# Fitting a nanobody to a sulfur carrier protein

The surface this nanobody covers is a patch of largely nonpolar strand residues bordered by loops and a few charged side chains. It belongs to the molybdopterin synthase sulfur carrier subunit from Ferrovum.

Target sequence: MDMKILYFGRFQDIFGRTERIPSRYPNQTVGELLDELRARSPATREALSRPFRVALNQTILVEETVVLRDEDEVALIPPVTGG

Starting nanobody (VHH): EVQLLESGGGLVQPGGSLRLSCAASGRTFSIDAMGWFRQAPGKGREFVATISWEDGRTYYGDSVKGRFTISRDNSKNTAYLQMNSLRAEDTAVYYCAADDGEGGVLLDEEDADYWGQGTQVTVSS

This is the structural model for those sequences.
């Protein structure tokens, strides 16, 4: 079973709109998933070094220690630069 | 200029339910997200829920997940917040907010372009 990632705003230029990621191991956390995304390239590391919010199954997370499960949906949401 | 009008607040016992409404009027065509924040006495405003106007996606604060549901009626430019299983800690003034522009997800109070006047929700036995 796969997880799904939704990318918003400036992340779309780097990652696209969505991505499916296979479950890698039991008890993987959101923080570990983010670290794997950062490790893909210098561009992904740079993009994920600036502030953003993470949602898990439509709930905005306060901690990255939350454990992911099959069929989870993760959203990466950068700040709105409203005018 | 957009104006937001909240309704539906009140006094309710723990475990009860309320439904808040936020009607947008004026130049509403540019609204791309609406949401709810709340402020308990002596605390800052806390994000509660948001709905993207473009794709209808919803996001919730951790403290309300599973109990509150945000929805919309685009024909009326109105967002609703259904609050179930209310607890004493949900007592606060609830503010409707809207974002004008692109980006589509209103999570932070500093990104809101428009605010309602607030409606009091009190959860007490």
């Amino acid at each position: 079973m796969d997880m799904k990632i939704l990318y918003f705003g400036r992340f779309q230029d780097i990652f696209g709109r969505t991505e499916r990621i296979p479950s890698r191991y039991p008890n993987q956390t959101v923080g570990e998933l983010l670290d794997e995304l950062r490790a893909r390239s210098p561009a992904t590391r740079e993009a994920l070094s600036r502030p953003f919010r993470v949602a898990l199954n439509q709930t905005i997370l306060v901690e990255e220690t939350v454990v992911l499960r099959d069929e989870d949906e993760v959203a990466l949401i950068p700040p709105v630069t409203g005018g | 200029e957009v104006q937001l009008l909240e309704s539906g607040g009140g006094l309710v016992q723990p475990g009860g339910s309320l439904r808040l409404s936020c009607a947008a009027s004026g130049r509403t065509f540019s609204i791309d997200a609406m949401g709810w924040f709340r402020q308990a006495p002596g605390k800052g405003r806390e994000f509660v829920a948001t709905i993207s106007w473009e794709d209808g996606r919803t996001y919730y604060g951790d403290s309300v997940k599973g109990r509150f549901t945000i929805s919309r009626d685009n024909s009326k430019n109105t967002a609703y917040l259904q609050m179930n299983s209310l607890r004493a800690e949900d007592t606060a003034v609830y503010y409707c907010a809207a974002d004008d522009g692109e980006g589509g997800v209103l999570l932070d109070e500093e990104d809101a372009d428009y605010w309602g006047q607030g409606t009091q929700v009190t959860v007490s036995s």

Numbering runs sequentially along each chain, with no antibody scheme. At the start, binder Tyr59 in CDR2 and Val105 and Leu107 in CDR3 cover the patch around target Phe8, Ile60 and Ile77. The backbone of binder Tyr60 pairs with that of target Gln58 and Ile60, while binder Arg57 and Asp108 form salt bridges with target Glu73 and Arg53, respectively.

Nothing here is measured in a lab: the structures come from a prediction model, whose interface score decides each outcome. Each variant is built on, and compared with, the best design so far, called the current lead. Its swaps carry forward only if it takes over as lead.

## 1. G104Y

What happens when a CDR3 glycine becomes tyrosine?

The variant is a better predicted binder and becomes the current lead. Binder Gly104 has no consistent contact with the target, whereas Tyr104 rests against target Phe8, which binder Val105 stops touching. The ring probably helps by covering nonpolar surface that glycine cannot reach.

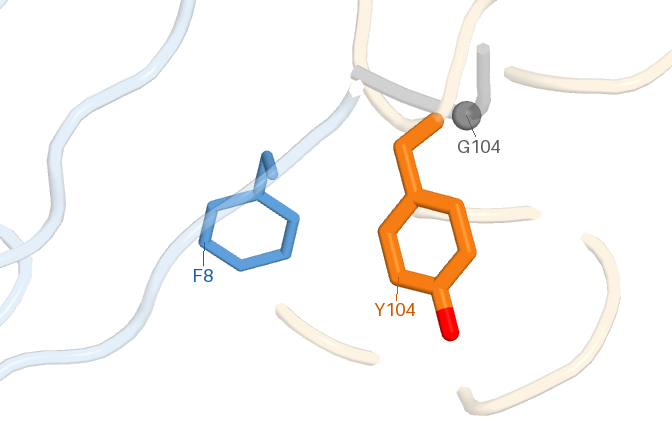
G104Y beside target Phe8, with the old side chain in gray, the new one in orange and target residues in blue. Here and below, any dashes link polar atoms that lie close in one sampled model; some don't hold up in repeat predictions, and the text doesn't count them.

## 2. G103F+L107M

How does CDR3 fare with phenylalanine at 103 and methionine at 107?

It is far inferior by the score. In the lead, binder Gly103 grazes target Val80, and binder Leu107 lies against target Arg53, Ile60 and Ile77. The variant cannot be placed reliably on the target. Crowding by the new ring is plausible, but neither swap can be singled out.

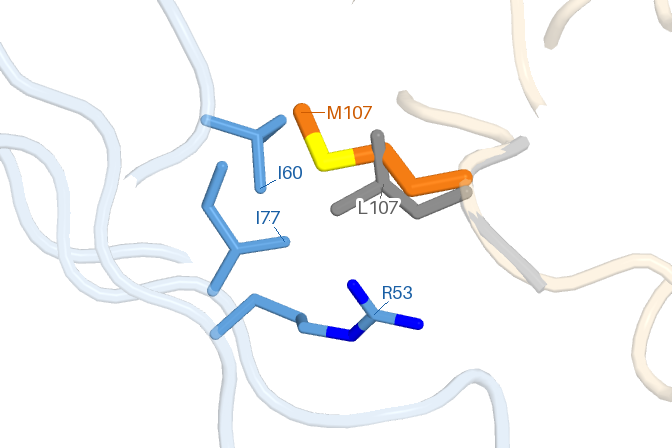
L107M with target Arg53, Ile60 and Ile77.

## 3. D108E

Does it matter if this CDR3 acid grows by one carbon?

The score is essentially unchanged, and the lead keeps Asp108. Either acid forms a salt bridge with target Arg53, suggesting that the pairing tolerates some extra length. Binder Val105 also regains its contact with target Phe8, to no evident benefit.

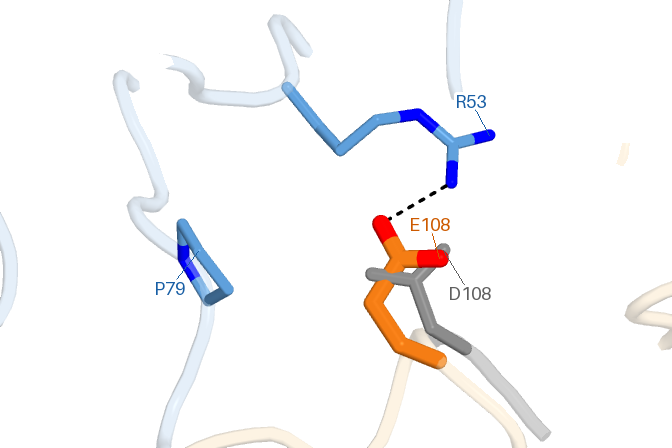
D108E with target Arg53 and Pro79.

## 4. Y59H+D108W

What follows from putting histidine in CDR2 and tryptophan in CDR3?

The pair makes a poorer predicted binder. Binder His59 keeps the tyrosine's contacts with target Gln58, Ile60 and Ile77 but misses Ala55 and Ala75. Binder Trp108 gives up the salt bridge to lie against target Phe52, Arg53, Pro78 and Pro79. Thinner coverage of the strands, the missing charge or both could be responsible.

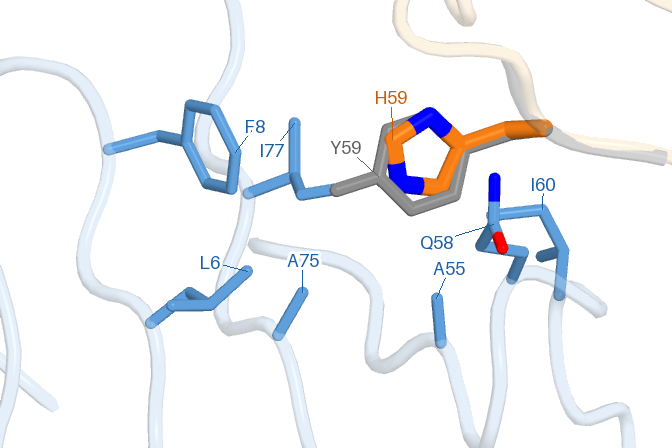
Y59H among target Leu6, Phe8, Ala55, Gln58, Ile60, Ala75 and Ile77.

## 5. L107K

Can lysine stand in for this CDR3 leucine?

No, the variant is far inferior by the score. Binder Leu107 sits against target Arg53, Ile60 and Ile77, and with lysine no dependable arrangement of the complex emerges. A positive charge probably suits neither the nonpolar isoleucines nor the like-charged arginine.

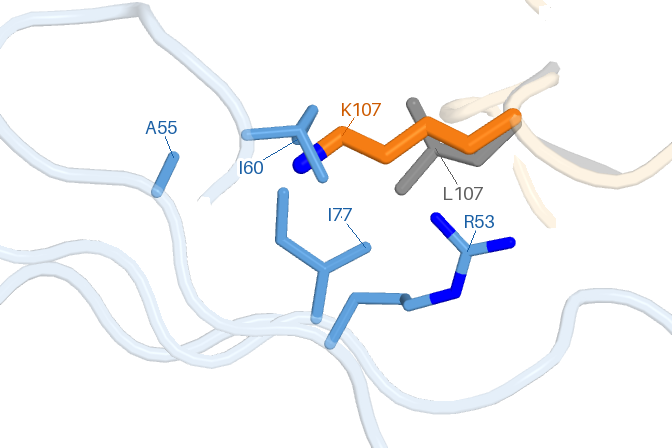
L107K, laid onto the earlier design's pose, with target Arg53, Ala55, Ile60 and Ile77.

## 6. G101D

What does aspartate do in place of the glycine at 101 in CDR3?

It yields a better predicted binder, and the current lead now carries G101D+G104Y. Binder Asp101 touches target Val80, where glycine had no lasting contact.

Nearby, binder Gly103 gains a backbone-to-backbone hydrogen bond with target Gly9. Binder Tyr104 leaves target Phe8 to rest on target Gly9 and hydrogen-bond to the backbone of target Arg10. Replacing a flexible glycine may settle the loop into this shape, so the benefit need not come from charge.

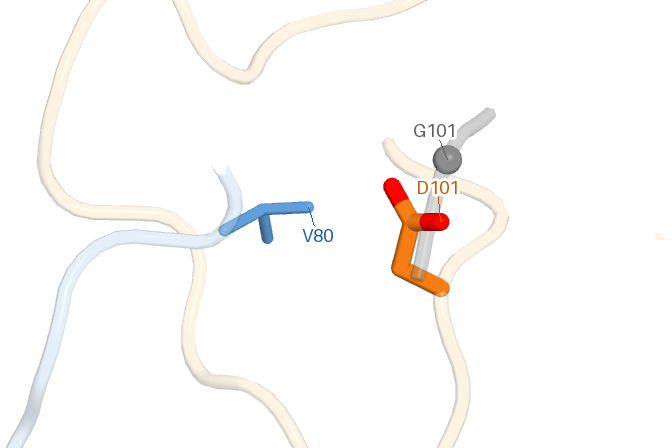
G101D beside target Val80.

## 7. T58K

How does the design respond to lysine in place of a CDR2 threonine?

It scores about level with the lead, which stays. Binder Thr58 hydrogen-bonds to target Gln58 through its backbone and side chain, while Lys58 only brushes that residue. These bonds appear to add little, perhaps because water can satisfy the same polar groups.

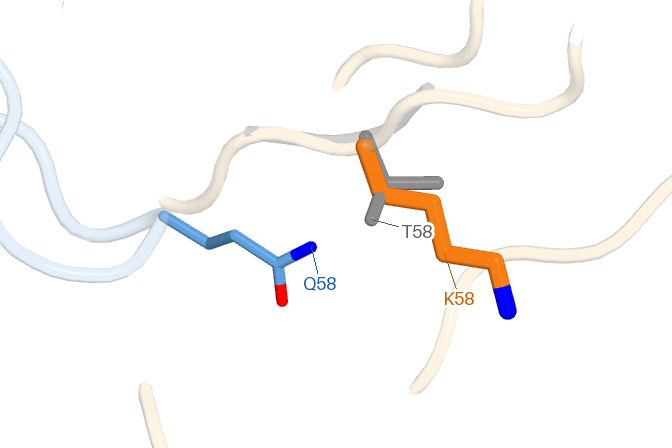
T58K beside target Gln58.

## 8. G103S+L107I

What comes of pairing serine at 103 with isoleucine at 107 in CDR3?

The result is inferior by the score. Binder Ile107 retains the leucine's contacts with target Arg53, Ile60 and Ile77. Binder Ser103 meets target Val80 but lacks the backbone bond to target Gly9, and binder Tyr104 loses its hold on target Gly9, Arg10 and Pro78.

A gained contact between binder Asp62 and target Thr59 does not compensate. The pattern suggests that serine disturbs the loop, though the swaps are not tested apart.

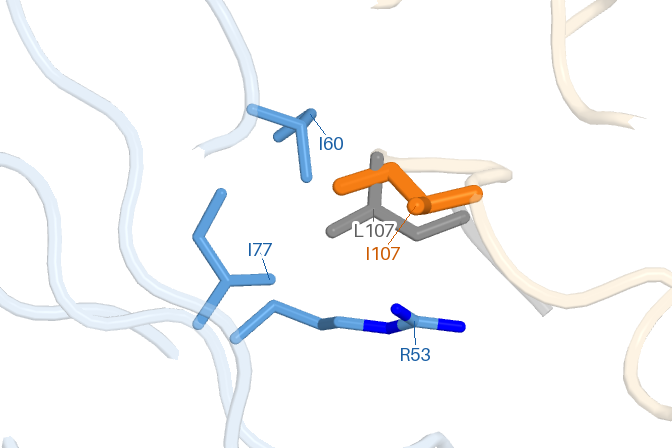
L107I with target Arg53, Ile60 and Ile77.

## 9. R57N+D108E

What if a CDR2 arginine becomes asparagine while the CDR3 acid at 108 lengthens?

Predicted binding hardly moves, and neither swap is kept. Binder Arg57 lies against target Leu6 and pairs with target Glu73, but its replacement merely skims target Phe8. Binder Glu108 preserves the bridge to target Arg53. The salt bridge to target Glu73 therefore looks dispensable.

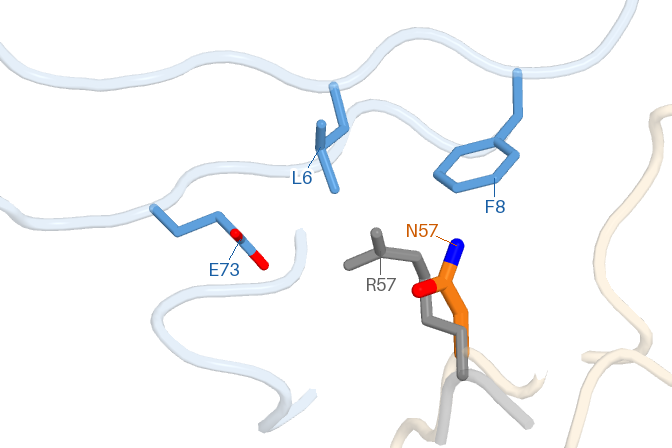
R57N with target Leu6, Phe8 and Glu73.

## 10. Y59E

How does glutamate compare with this CDR2 tyrosine?

It makes a far poorer predicted binder. Binder Tyr59 spans target Phe8, Ala55, Gln58, Ile60, Ala75 and Ile77, and the glutamate variant has no trustworthy placement. The likely cause is that a broad ring gives way to a charge, which is costly to bury against mostly nonpolar residues.

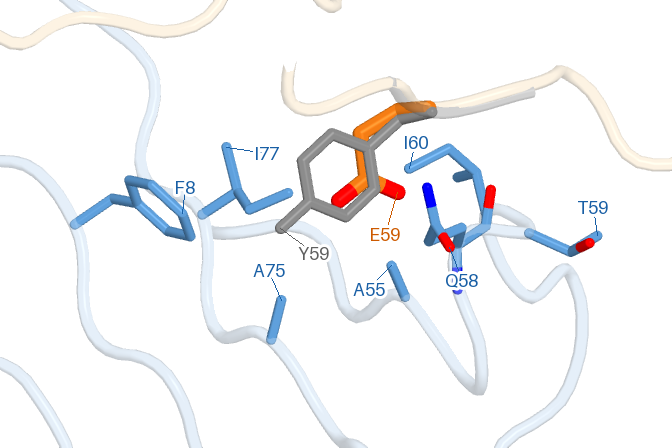
Y59E, laid onto the earlier design's pose, with target Phe8, Ala55, Gln58, Thr59, Ile60, Ala75 and Ile77.

## 11. S52V+D101H

What is the effect of valine at 52 in CDR2 together with histidine at 101 in CDR3?

This variant is superior by the score, making S52V+G101H+G104Y the current lead relative to the start. Binder residue 52 has no regular target contact as either serine or valine, and binder His101 touches target Val80 as the aspartate did. The contacts do not explain the gain or show which swap provides it.

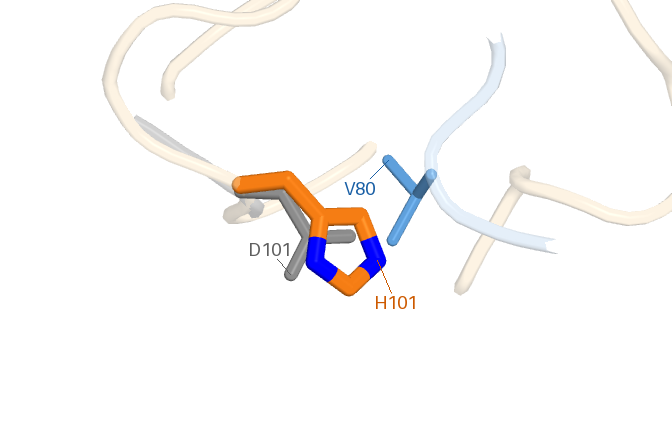
D101H beside target Val80.

## 12. V105P

Does proline suit position 105 in CDR3?

No, it gives a much poorer predicted binder. Binder Pro105 still touches target Phe8 and Ile77, as valine does, but its neighbors rearrange. The hydrogen bonds from binder Gly103 to target Gly9 and from binder Tyr104 to target Arg10 disappear.

Binder Tyr104 instead reaches target Phe8 and the backbone of target Pro78, while binder Tyr59 trades target Phe8 for Ile60. Proline's restricted backbone probably forces a less favorable loop shape.

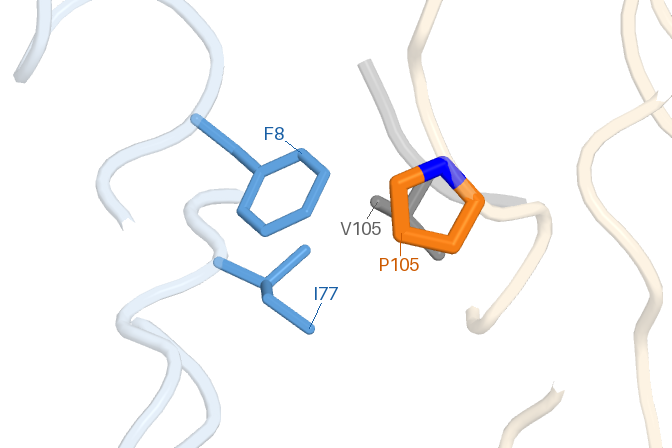
V105P with target Phe8 and Ile77.

## 13. L107V

What happens when the CDR3 leucine at 107 shrinks to valine?

The score is about the same, so leucine stays. Binder Val107 reaches target Arg53 and Ile77 but no longer Ile60, and binder Asp111 loses its hydrogen bonds to target Thr81. A smaller nonpolar side chain seems adequate here, in contrast to the charged lysine tried earlier.

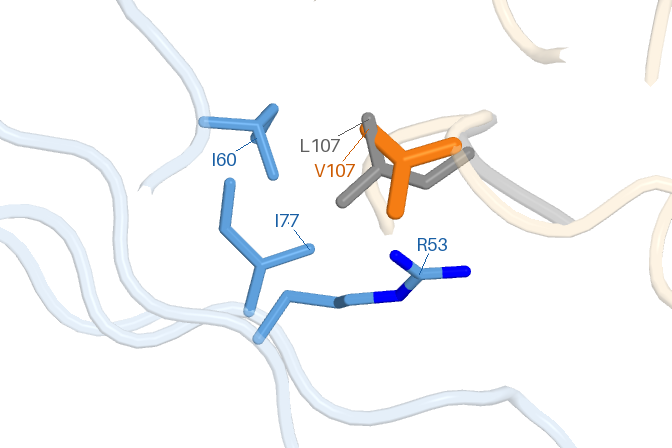
L107V with target Arg53, Ile60 and Ile77.

## 14. Y104E

How does the lead fare with glutamate replacing its CDR3 tyrosine at 104?

By the score, the variant is far inferior. Binder Tyr104 lies against target Gly9, Pro78, Pro79 and Val80 and bonds to the backbone of target Arg10. Glutamate keeps only the Val80 contact.

Binder Gly103 and Asp111 also lose their bonds to the backbones of target Gly9 and Thr81, respectively. The ring apparently fills the space between target loops and steadies its own neighbors.

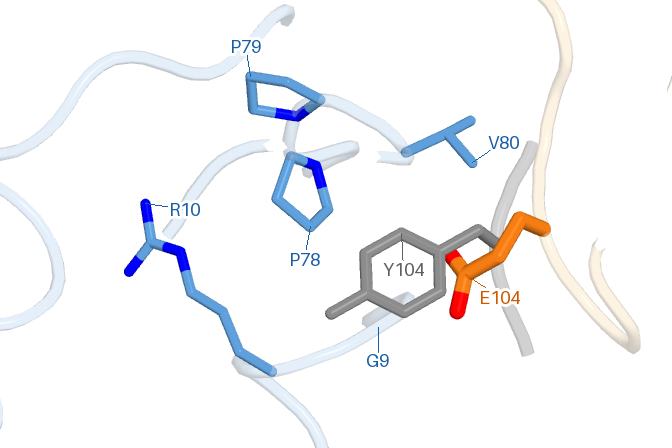
Y104E with target Gly9, Arg10, Pro78, Pro79 and Val80.

## 15. T58K+V105P

What results from combining the CDR2 lysine with the CDR3 proline?

The combination is a far poorer predicted binder. Binder Lys58 loses the threonine's bonds to target Gln58, while binder Pro105 stays against target Phe8 and Ile77. CDR3 loses hydrogen bonds to the target backbone at Gly9, Arg10 and Thr81, although binder Tyr59 picks up target Ile60. Proline is the likely cause, since it is very damaging alone and T58K was neutral in an earlier lead.

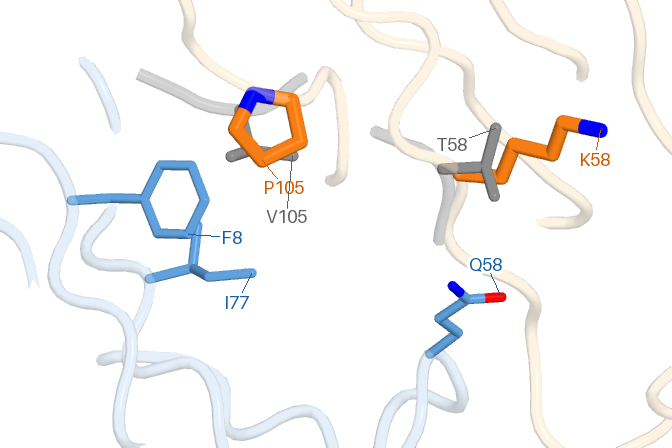
T58K+V105P with target Phe8, Gln58 and Ile77.

## 16. D111G

What changes when the CDR3 aspartate at 111 is trimmed to glycine?

Predicted binding becomes much poorer. Binder Asp111 rests on target Val80 and hydrogen-bonds to the backbone of target Val80 and Thr81, as well as to that threonine's side chain. Glycine scarcely reaches Val80.

Because L107V sheds the Thr81 bonds without a clear penalty, the damage more plausibly comes from losing the whole attachment, or from a looser loop.

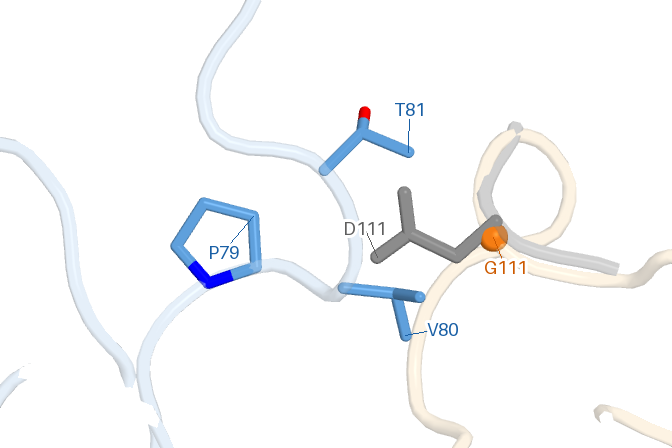
D111G with target Pro79, Val80 and Thr81.

## 17. T58V

Does it matter if this CDR2 threonine becomes the similarly shaped valine?

The variant roughly ties with the lead and is not adopted. Binder Val58 has no hydroxyl and makes only glancing contact with target Gln58, without the threonine's hydrogen bonds. As with lysine, their loss seems to cost little.

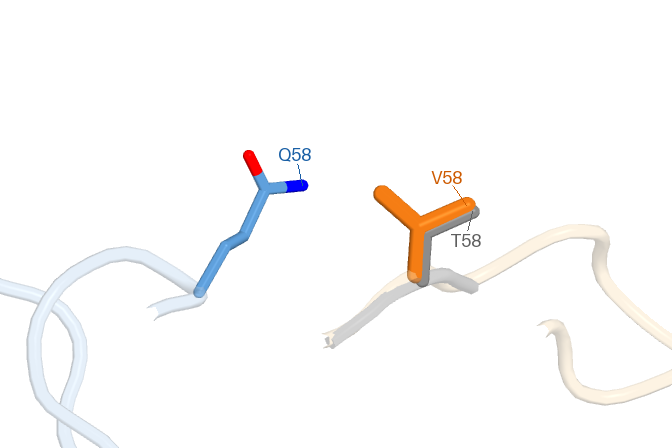
T58V beside target Gln58.

## 18. D108E

How does glutamate at 108 in CDR3 perform now that the lead has changed?

Once again the score holds steady, and aspartate remains. The salt bridge to target Arg53 persists, and binder framework residue Lys65 gains a hydrogen bond to the backbone of target Asn57 without noticeable benefit. The two acids appear interchangeable here.

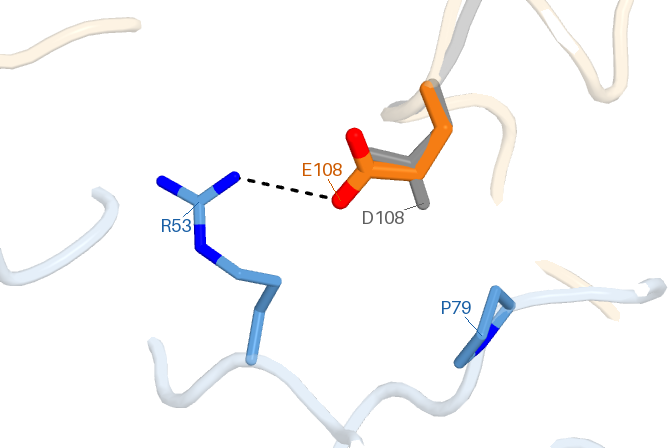
D108E with target Arg53 and Pro79.

## 19. V105Y

What does tyrosine do in place of the CDR3 valine at 105?

It leaves the design far inferior by the score. Binder Val105 fits against target Phe8 and Ile77, whereas the tyrosine variant's position on the target is too uncertain to read contacts from. The large ring may not fit the space that valine occupies.

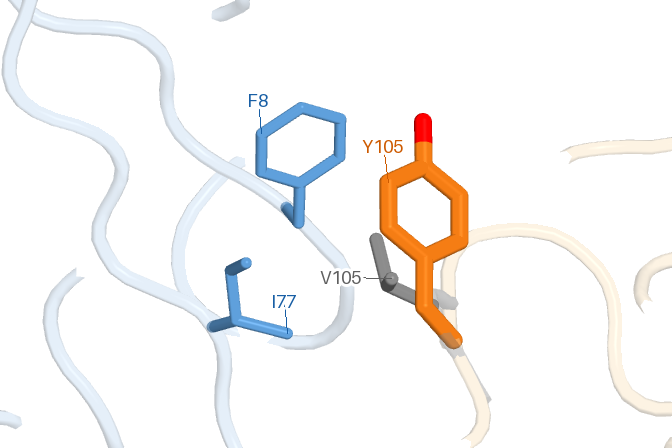
V105Y with target Phe8 and Ile77.

## The resulting design

The best design overall is variant 11, which carries S52V+G101H+G104Y. It is a far better predicted binder than the starting nanobody, and its interface is modelled with confidence.

Final sequence: EVQLLESGGGLVQPGGSLRLSCAASGRTFSIDAMGWFRQAPGKGREFVATIVWEDGRTYYGDSVKGRFTISRDNSKNTAYLQMNSLRAEDTAVYYCAADDHEGYVLLDEEDADYWGQGTQVTVSS

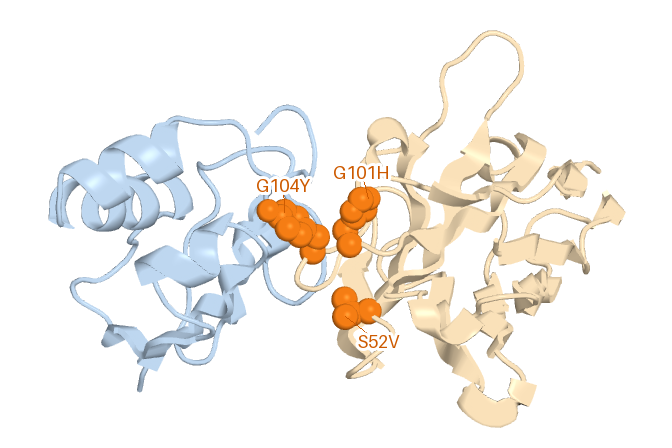
The whole final complex, with the target in pale blue, the binder in pale orange and the side chains changed by S52V+G101H+G104Y as orange spheres.

## What this target wants from a binder

The predictions favor nonpolar cover for the patch around target Phe8, Ala55, Ala75 and Ile77. That means a broad aromatic ring at binder position 59, a compact valine at 105 and an aliphatic side chain at 107, where leucine and valine both serve. Alongside, the binder framework meets target Ile60 through Phe47 and the backbone of Tyr60.

They also favor a CDR3 shaped to meet the target's backbone. Binder Tyr104 lies between target Gly9 and the Pro78 to Val80 loop, binder Gly103 bonds to target Gly9, and binder Asp111 holds target Val80 and Thr81. At binder position 101, a side chain that reaches target Val80 is preferred to glycine, with histidine doing best in the company of binder Val52.

There is more freedom at binder positions 57 and 58, and either acid at 108 can pair with target Arg53. The swaps to avoid, by these predictions, are glutamate at binder 59 or 104, lysine at 107, proline or tyrosine at 105, and glycine at 111. Replacing binder Gly103 also looks risky, although that evidence comes only from paired swaps.